# Reshaping a minibinder against a Rieske domain protein

Our starting design was a 78-residue helical minibinder, set against the strands and neighbouring loops of a Rieske domain-containing protein from Burkholderiales.

The target sequence: MSRQIPVGTVGELAPGQRKLVFIEGRSLVLFNIGGAIRAIDNSCPHNGASLASGKLDGNMLSCPAHGLRFDLTTGCTPGANPLCLTSFPLREADGKLLIELDRPAK

The starting binder: MRLVRRLKRMYGMPERDLREYVRRMIDYYEEEYGEESEEETNERVLEMMKEMFFYANYRLSQETKDEMREVIREVRAQ

The two are predicted to dock like this:
Amino acid sequence: MSRQIPVGTVGELAPGQRKLVFIEGRSLVLFNIGGAIRAIDNSCPHNGASLASGKLDGNMLSCPAHGLRFDLTTGCTPGANPLCLTSFPLREADGKLLIELDRPAK
Amino acid sequence: MRLVRRLKRMYGMPERDLREYVRRMIDYYEEEYGEESEEETNERVLEMMKEMFFYANYRLSQETKDEMREVIREVRAQ
Repeated sequence: MSRQIPVGTVGELAPGQRKLVFIEGRSLVLFNIGGAIRAIDNSCPHNGASLASGKLDGNMLSCPAHGLRFDLTTGCTPGANPLCLTSFPLREADGKLLIELDRPAK
Repeated sequence: MRLVRRLKRMYGMPERDLREYVRRMIDYYEEEYGEESEEETNERVLEMMKEMFFYANYRLSQETKDEMREVIREVRAQ
């Protein structure tokens, strides 16, 4: 059963802004891309670097460690053999931003 | 506090968001590792702050680390 965790309010992130949150053992970063909010794991899948400090150019987020670029619309690096971010479903309800997590049995 | 200004410059992270981030870590680690002392839990929180904010920078100044500990203390006092 998925659980919905509040992580912010609708409208608090202007386009191009980001927010780093800690949810149940995970560090996530939210991005506002053209009015749509995306939630991803903050740990770069290449090397574990914090993606929250990465440069965002349009939809392309650069990992600060090696400059590896992720297309936030696909969640992956471009090309035939992509490396992909871990994304989390996010919804808006009652003025709040909610992340949907599968409740792992601990 | 220089830490708060630095994080705002680096990430656009206002102080409210930093404190919420730290609070959530404290709550999580205390629930998950309830047998640990407060000092041990604070160390886990400090390590996460270092990794997430400063990208494995093992040469952070003592001042920066002290400010991180101060944030942890302040959040706990809320």

The binder's second helix lay across a target strand, gathering Y21, R24, M25 and Y28 around target F22, with M48 joining from the third helix. Binder M13 and F53 covered target L20, M52 met target S27, and Y11 rested on a target helix at A52 and S53.

Every structure and binding outcome here was predicted by computer, and none was measured. Each trial mutated the best design so far, which I'll call the incumbent.

## Trial 1: Y29->N and M52->Q

We began with Y29, which grazed target F22, and M52, which lay against target S27 and hydrogen-bonded through backbone to S50. With the incumbent as baseline, Y29->N and M52->Q lowered predicted affinity. No reliable pose emerged, so lost hydrophobic packing is only a guess at the cause.

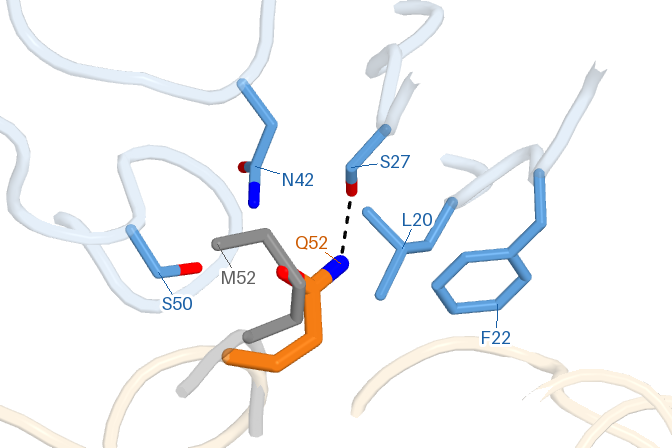
M52->Q, with the old side chain in gray, the new in orange, and target L20, F22, S27, N42 and S50 in blue. Each close-up shows one of several predicted models, with close polar atoms joined by dashes; some don't hold up in repeat predictions, and the text doesn't count them.

## Trial 2: D17->G and E32->Q

In the second helix, D17 sat near the like-charged target E12, while E32 formed a salt bridge with target K106. With D17->G and E32->Q, the complex was predicted to be about as stable as before. G17 only brushed target L20, and Q32 had no steady partner. Perhaps losing a repulsion offset losing an attraction.

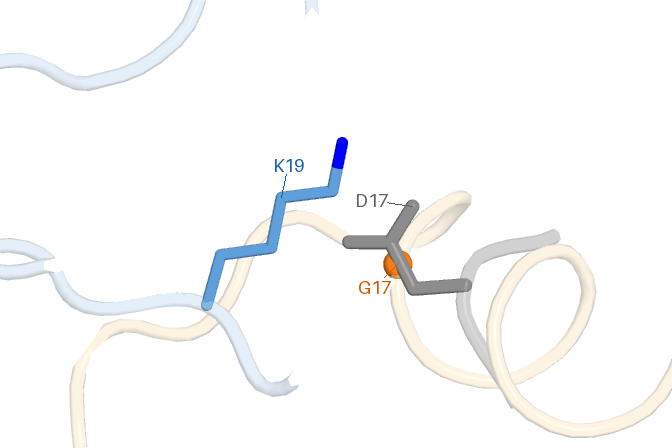
D17->G beside target K19.

## Trial 3: R24->W and M52->S

R24 hydrogen-bonded to the backbone of target P6 and leaned on F22 and I23, while M52 met target S27 and S50. We modelled R24->W with M52->S, and the pair appeared to impair binding. The pose was too uncertain to tell us why.

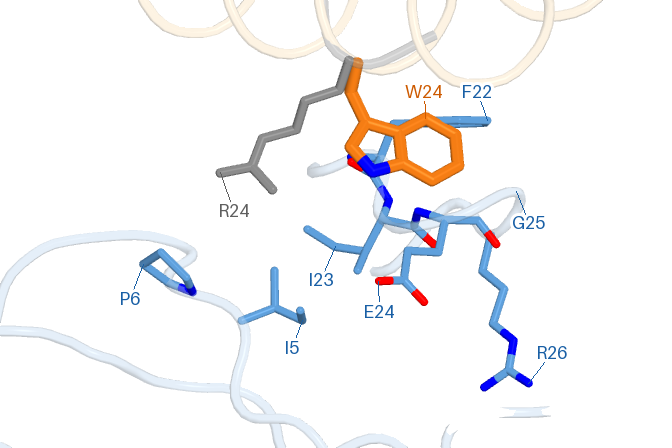
R24->W laid onto the incumbent's pose, near target P6, F22 and I23.

## Trial 4: E32->F and M52->E

Next, E32->F replaced the partner of target K106, and M52->E replaced the methionine against target S27. The modelled variant was seemingly a weaker binder. It had no trustworthy pose, though burying a charge in place of methionine could be costly.

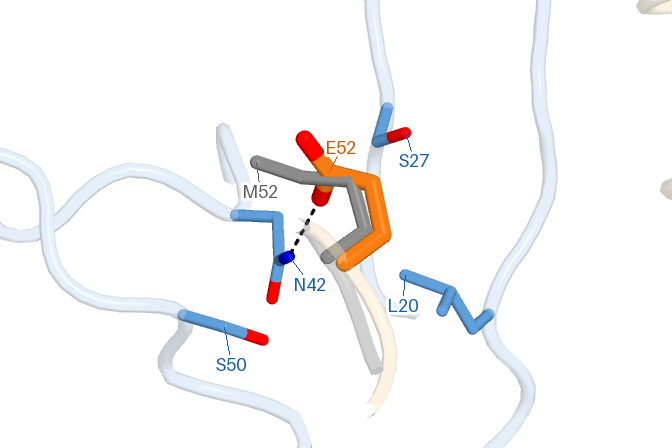
M52->E among target L20, S27, N42 and S50.

## Trial 5: Y21->Q

Y21, in the second helix, spread over target L20, V21 and F22 and hydrogen-bonded to S27. Of the two, the incumbent and the Y21->Q variant, the better predicted binder was the variant, by far, and it became the incumbent.

Q21 touched target V21 and hydrogen-bonded to the backbone of F22. Meanwhile, binder M52 gained target V21 and F22, and Y11 reached target L20. The bulky ring had probably kept its neighbours from settling against the strand.

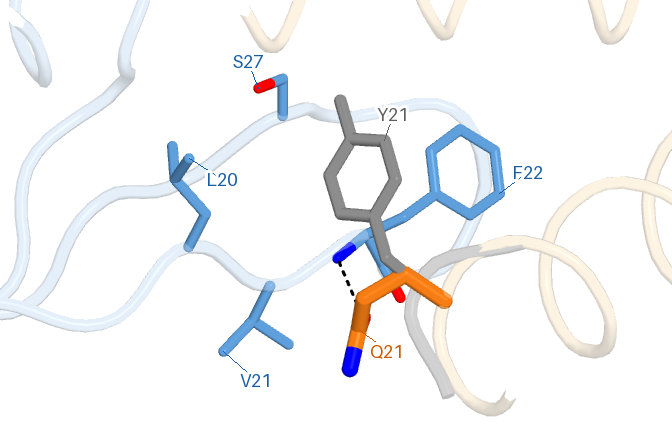
Y21->Q facing target L20, V21, F22 and S27.

## Trial 6: Y11->Q and F54->T

Y11, in the first helix, now covered target L20, A52 and S53, while F54, in the third, skimmed target S50. Relative to the incumbent, Y11->Q with F54->T reduced computed affinity. T54 still skimmed S50, but Q11 kept only a faint contact with L20, which suggests that the ring at 11 was missed.

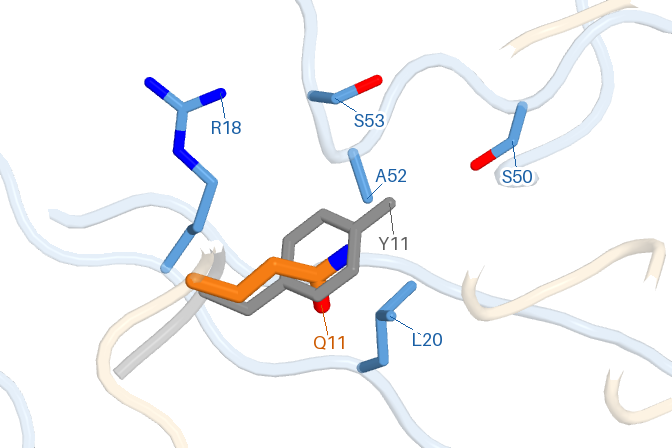
Y11->Q near target L20, A52 and S53.

## Trial 7: M13->L and Y28->N

The loop residue M13 rested on target L20, and Y28 lay over target F22, E24 and G25. Once the binder acquired M13->L and Y28->N, the predicted complex was far less stable.

The pose shifted: L13 met target F22, N28 had no steady contact, and Q21 lost its hydrogen bond to the strand. The ring at 28 may have held the helix in register, although either mutation could have contributed.

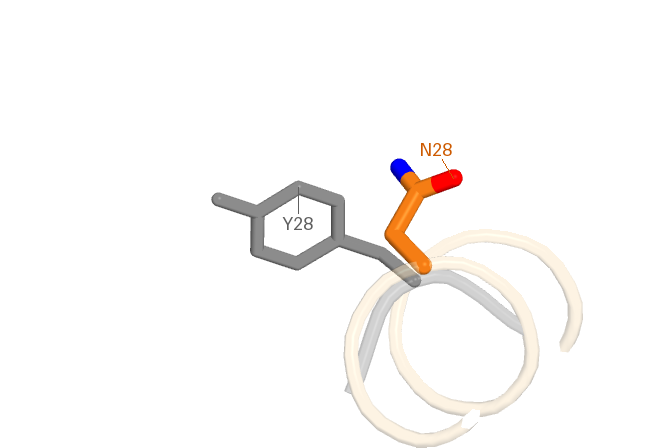
Y28->N, with the old binder laid onto the new pose and no target residue close enough to draw.

## Trial 8: M13->W

Here M13->W alone enlarged that loop side chain on target L20. In the model, it appeared to weaken binding. W13 still lay against L20, so the contacts don't explain the loss.

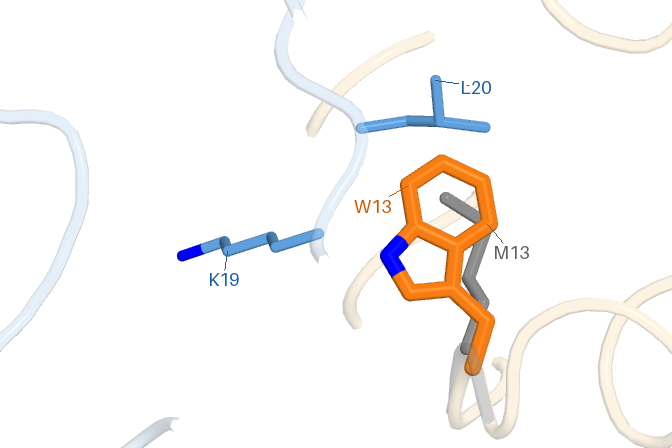
M13->W beside target K19 and L20.

## Trial 9: Y28->I and Y29->Q

Both of these second-helix tyrosines now contacted target F22, with Y28 extending to target E24 and G25. The Y28->I, Y29->Q variant was seemingly a far weaker binder when modelled. No dependable pose was found, plausibly because F22 had lost much of its aromatic cover.

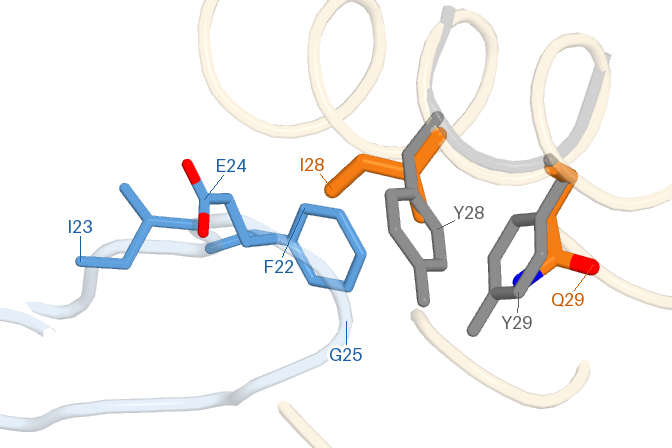
Y28->I and Y29->Q laid onto the incumbent's pose, by target F22, I23, E24 and G25.

## Trial 10: Q21->L

Q21->L removed the amide that touched target V21 and bonded to the backbone of F22. Between incumbent and variant, neither was clearly the better predicted binder, so Q21 stayed.

L21 nestled against target L20, V21 and F22, while binder M52 lost target V21. Hydrophobic packing apparently could stand in for the hydrogen bond, which suggests that tyrosine's problem had been its size.

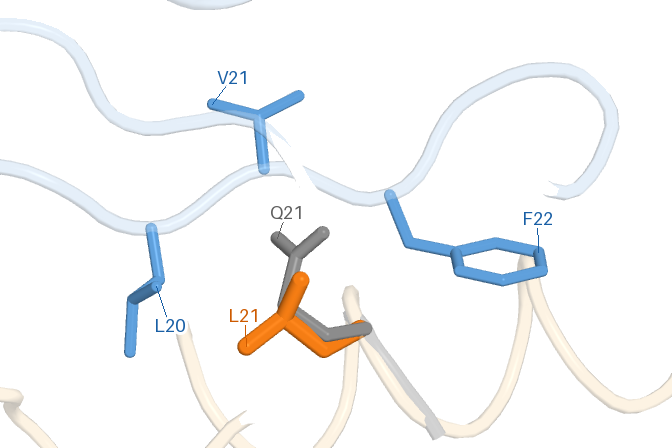
Q21->L against target L20, V21 and F22.

## Trial 11: Y28->S and A56->T

Y28 spanned target F22, E24 and G25, whereas A56, in a loop, had no steady partner. Against the incumbent, Y28->S with A56->T lowered predicted affinity. S28 retained only F22, and T56 grazed target G48. Serine was probably too short to cover the target loop.

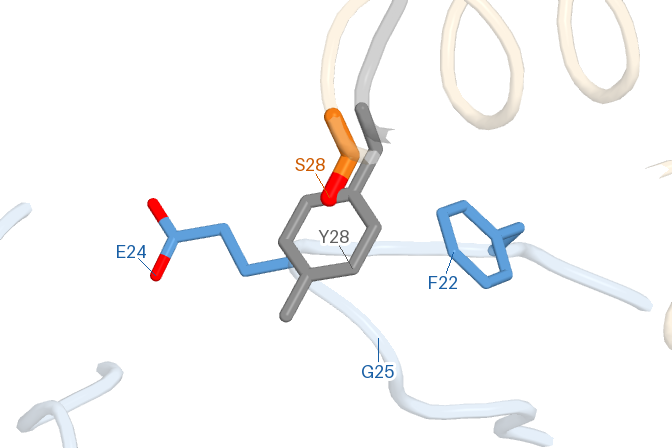
Y28->S near target F22, E24 and G25.

## Trial 12: Y28->H and M48->Y

Y28 and M48 approached target F22 from different helices. With Y28->H and M48->Y, the complex was expected to be less stable.

Yet H28 kept target F22, E24 and G25, while Y48 touched target F22 and S27 and hydrogen-bonded to the backbone of G25 and S27. These contacts don't account for the result, and they remind us that added hydrogen bonds guarantee nothing.

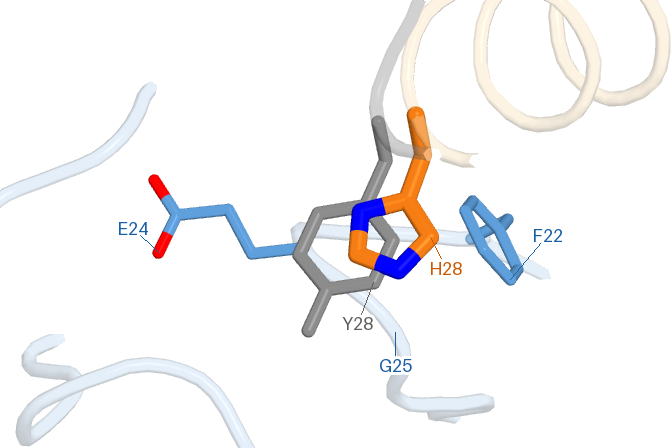
Y28->H over target F22, E24 and G25.

## Trial 13: Y11->F and R24->K

Y11 sat on target L20, A52 and S53, and R24 bonded to the backbone of target P6 and F22. We modelled Y11->F with R24->K, and binding appeared essentially unaffected, so neither was kept.

F11 held the same partners, suggesting that the hydroxyl was dispensable. K24 scarcely reached P6 and F22, so arginine's hydrogen bonds may not have been essential either.

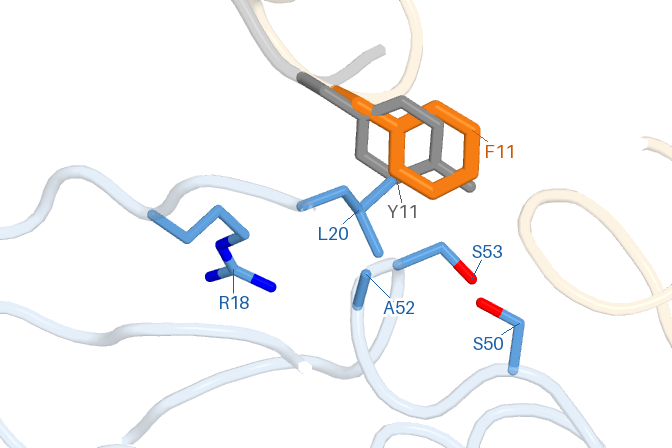
Y11->F beside target L20, A52 and S53.

## Trial 14: F53->V and F54->N

In the third helix, F53 pressed on target L20 and F54 brushed target S50. Modelled with the target, the F53->V, F54->N variant seemed a weaker binder.

N54 made a backbone-to-backbone hydrogen bond with S50, but V53 hardly reached L20, and binder M52 lost target V21 and S27. The lost packing probably outweighed the new bond.

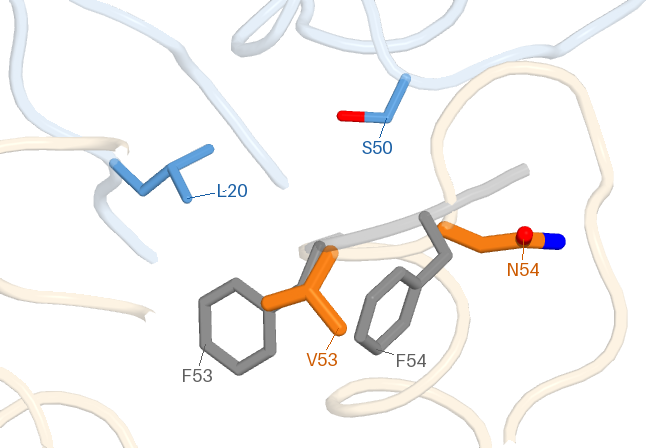
F53->V and F54->N near target L20 and S50.

## Trial 15: M52->S and A56->T

By now M52 nestled among target L20, V21, F22 and S27, while A56 still lacked a steady contact. Of the incumbent and the M52->S, A56->T variant, the better predicted binder was the incumbent.

S52 kept the backbone hydrogen bonds to target N42 and S50 and bonded to S27, but its packing shrank to L20. T56 brushed target G48. Polar contacts apparently could not replace methionine's nonpolar reach.

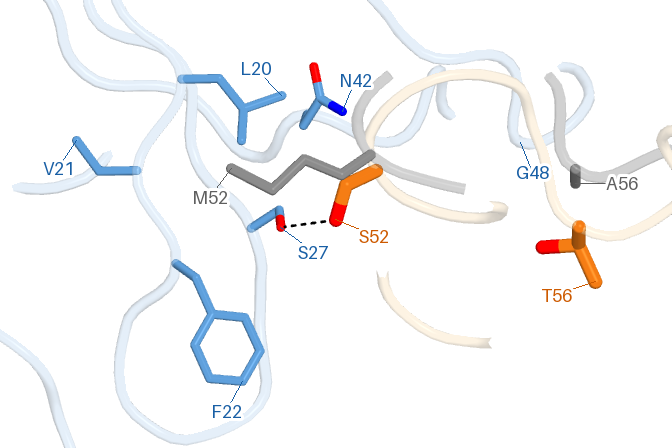
M52->S and A56->T with target L20, V21, F22, S27, N42 and G48.

## Trial 16: R24->F and E51->L

R24 engaged target P6 and F22, and E51, in the third helix, lightly touched target N42 and S50. With the incumbent as baseline, R24->F and E51->L lowered computed affinity. L51 stayed peripheral, and F24 merely grazed F22. Since lysine had been tolerated, position 24 may prefer a flexible, positive side chain.

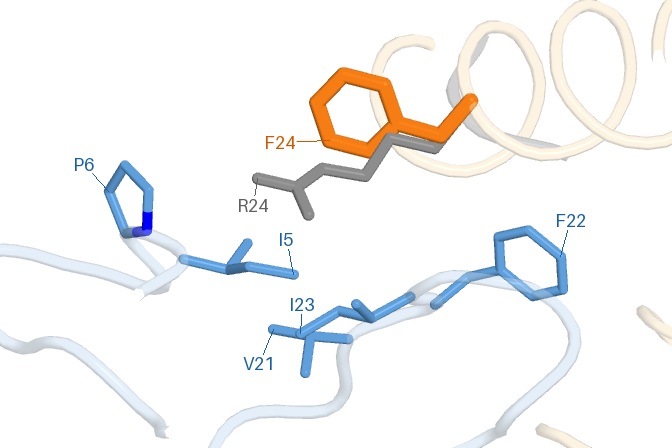
R24->F near target P6, F22 and I23.

## Trial 17: M25->F and Y29->F

M25 and Y29, a helical turn apart, both leaned on target F22. Given M25->F and Y29->F, the complex was predicted to be far less stable. It had no reliable pose. Crowding at 25 is one possibility, but we can't separate it from the missing hydroxyl at 29.

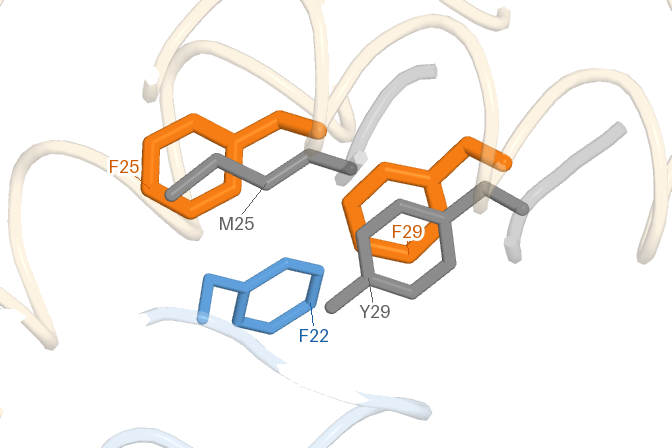
M25->F and Y29->F around target F22.

## Trial 18: Q21->N and E51->R

Q21 touched target V21 and bonded to the backbone of F22, while E51 skimmed target N42 and S50. We modelled Q21->N with E51->R, and the pair appeared to enhance binding. Both entered the incumbent.

N21 kept V21 and hydrogen-bonded to the backbone of both target L20 and F22, and binder R24 regained target I23. R51 only brushed S50. The shorter amide may have fitted the strand better, though the charge reversal could also have helped.

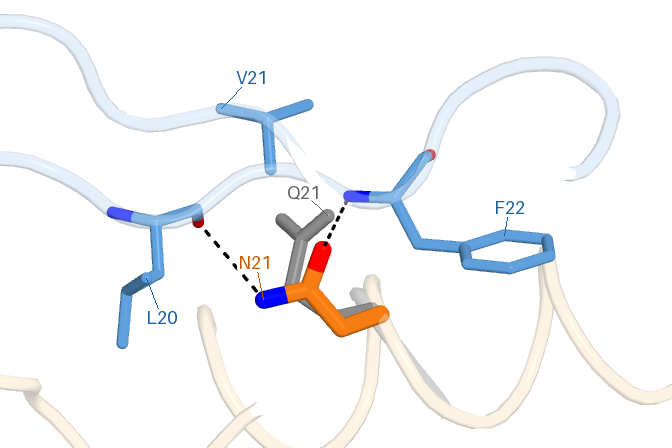
Q21->N along target L20, V21 and F22.

## Trial 19: Y11->F and Y55->G

Y11 covered target L20, A52 and S53, and the loop residue Y55 just reached target A49. The modelled Y11->F, Y55->G variant was seemingly a stronger binder, and it became the incumbent.

F11 kept the same partners, and G55 lightly touched target G48, A49 and S50. Next door, binder A56 settled on target G48 with a backbone-to-backbone hydrogen bond. Glycine may have let the loops draw together, although it was never tested alone.

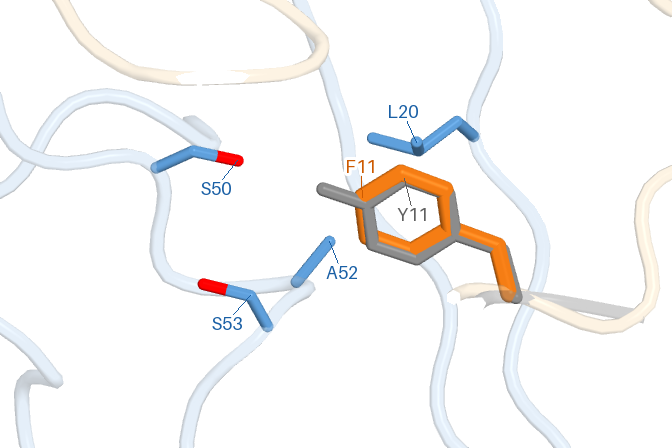
Y11->F with target L20, S50, A52 and S53.

## What this target wants

The best design carried Y11->F, Y21->N, E51->R and Y55->G, and it was predicted to bind far better than the start, with a confidently modelled interface.

Its sequence: MRLVRRLKRMFGMPERDLRENVRRMIDYYEEEYGEESEEETNERVLEMMKRMFFGANYRLSQETKDEMREVIREVRAQ

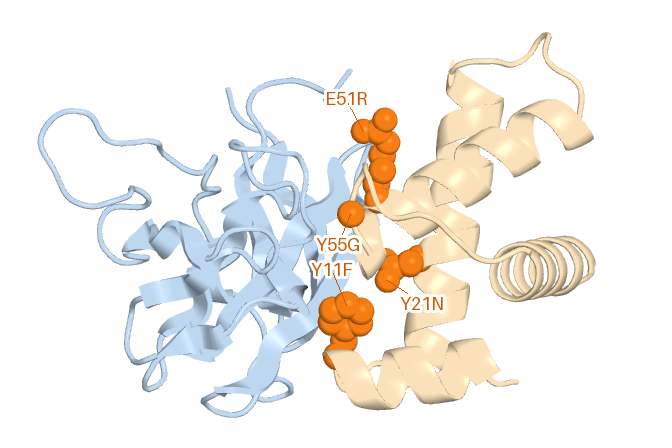
The whole final complex, with the target pale blue, the binder pale orange, and side chains that differ from the start as orange spheres.

So what should we take away? The predictions favored hydrophobic cover for target F22 and L20. Binder M25, Y28, Y29 and M48 surrounded F22, while M13, F53 and an aromatic ring at 11 covered L20. The long, flexible M52 bridged the two patches.

Around that core, they favored a side chain smaller than tyrosine at binder position 21, with asparagine bonding to the target's backbone in the best design, accompanied by R51. They also favored a flexible, positive residue at 24 and, alongside F11, glycine at 55, where the binder's loop approached target G48.

They disfavored large rings at binder positions 13 and 21. With the caution that the remaining evidence came from paired mutations, they also argued against new rings at 24, 25 and 48, polar replacements at 11 and 52, and giving up Y28, Y29 or F53.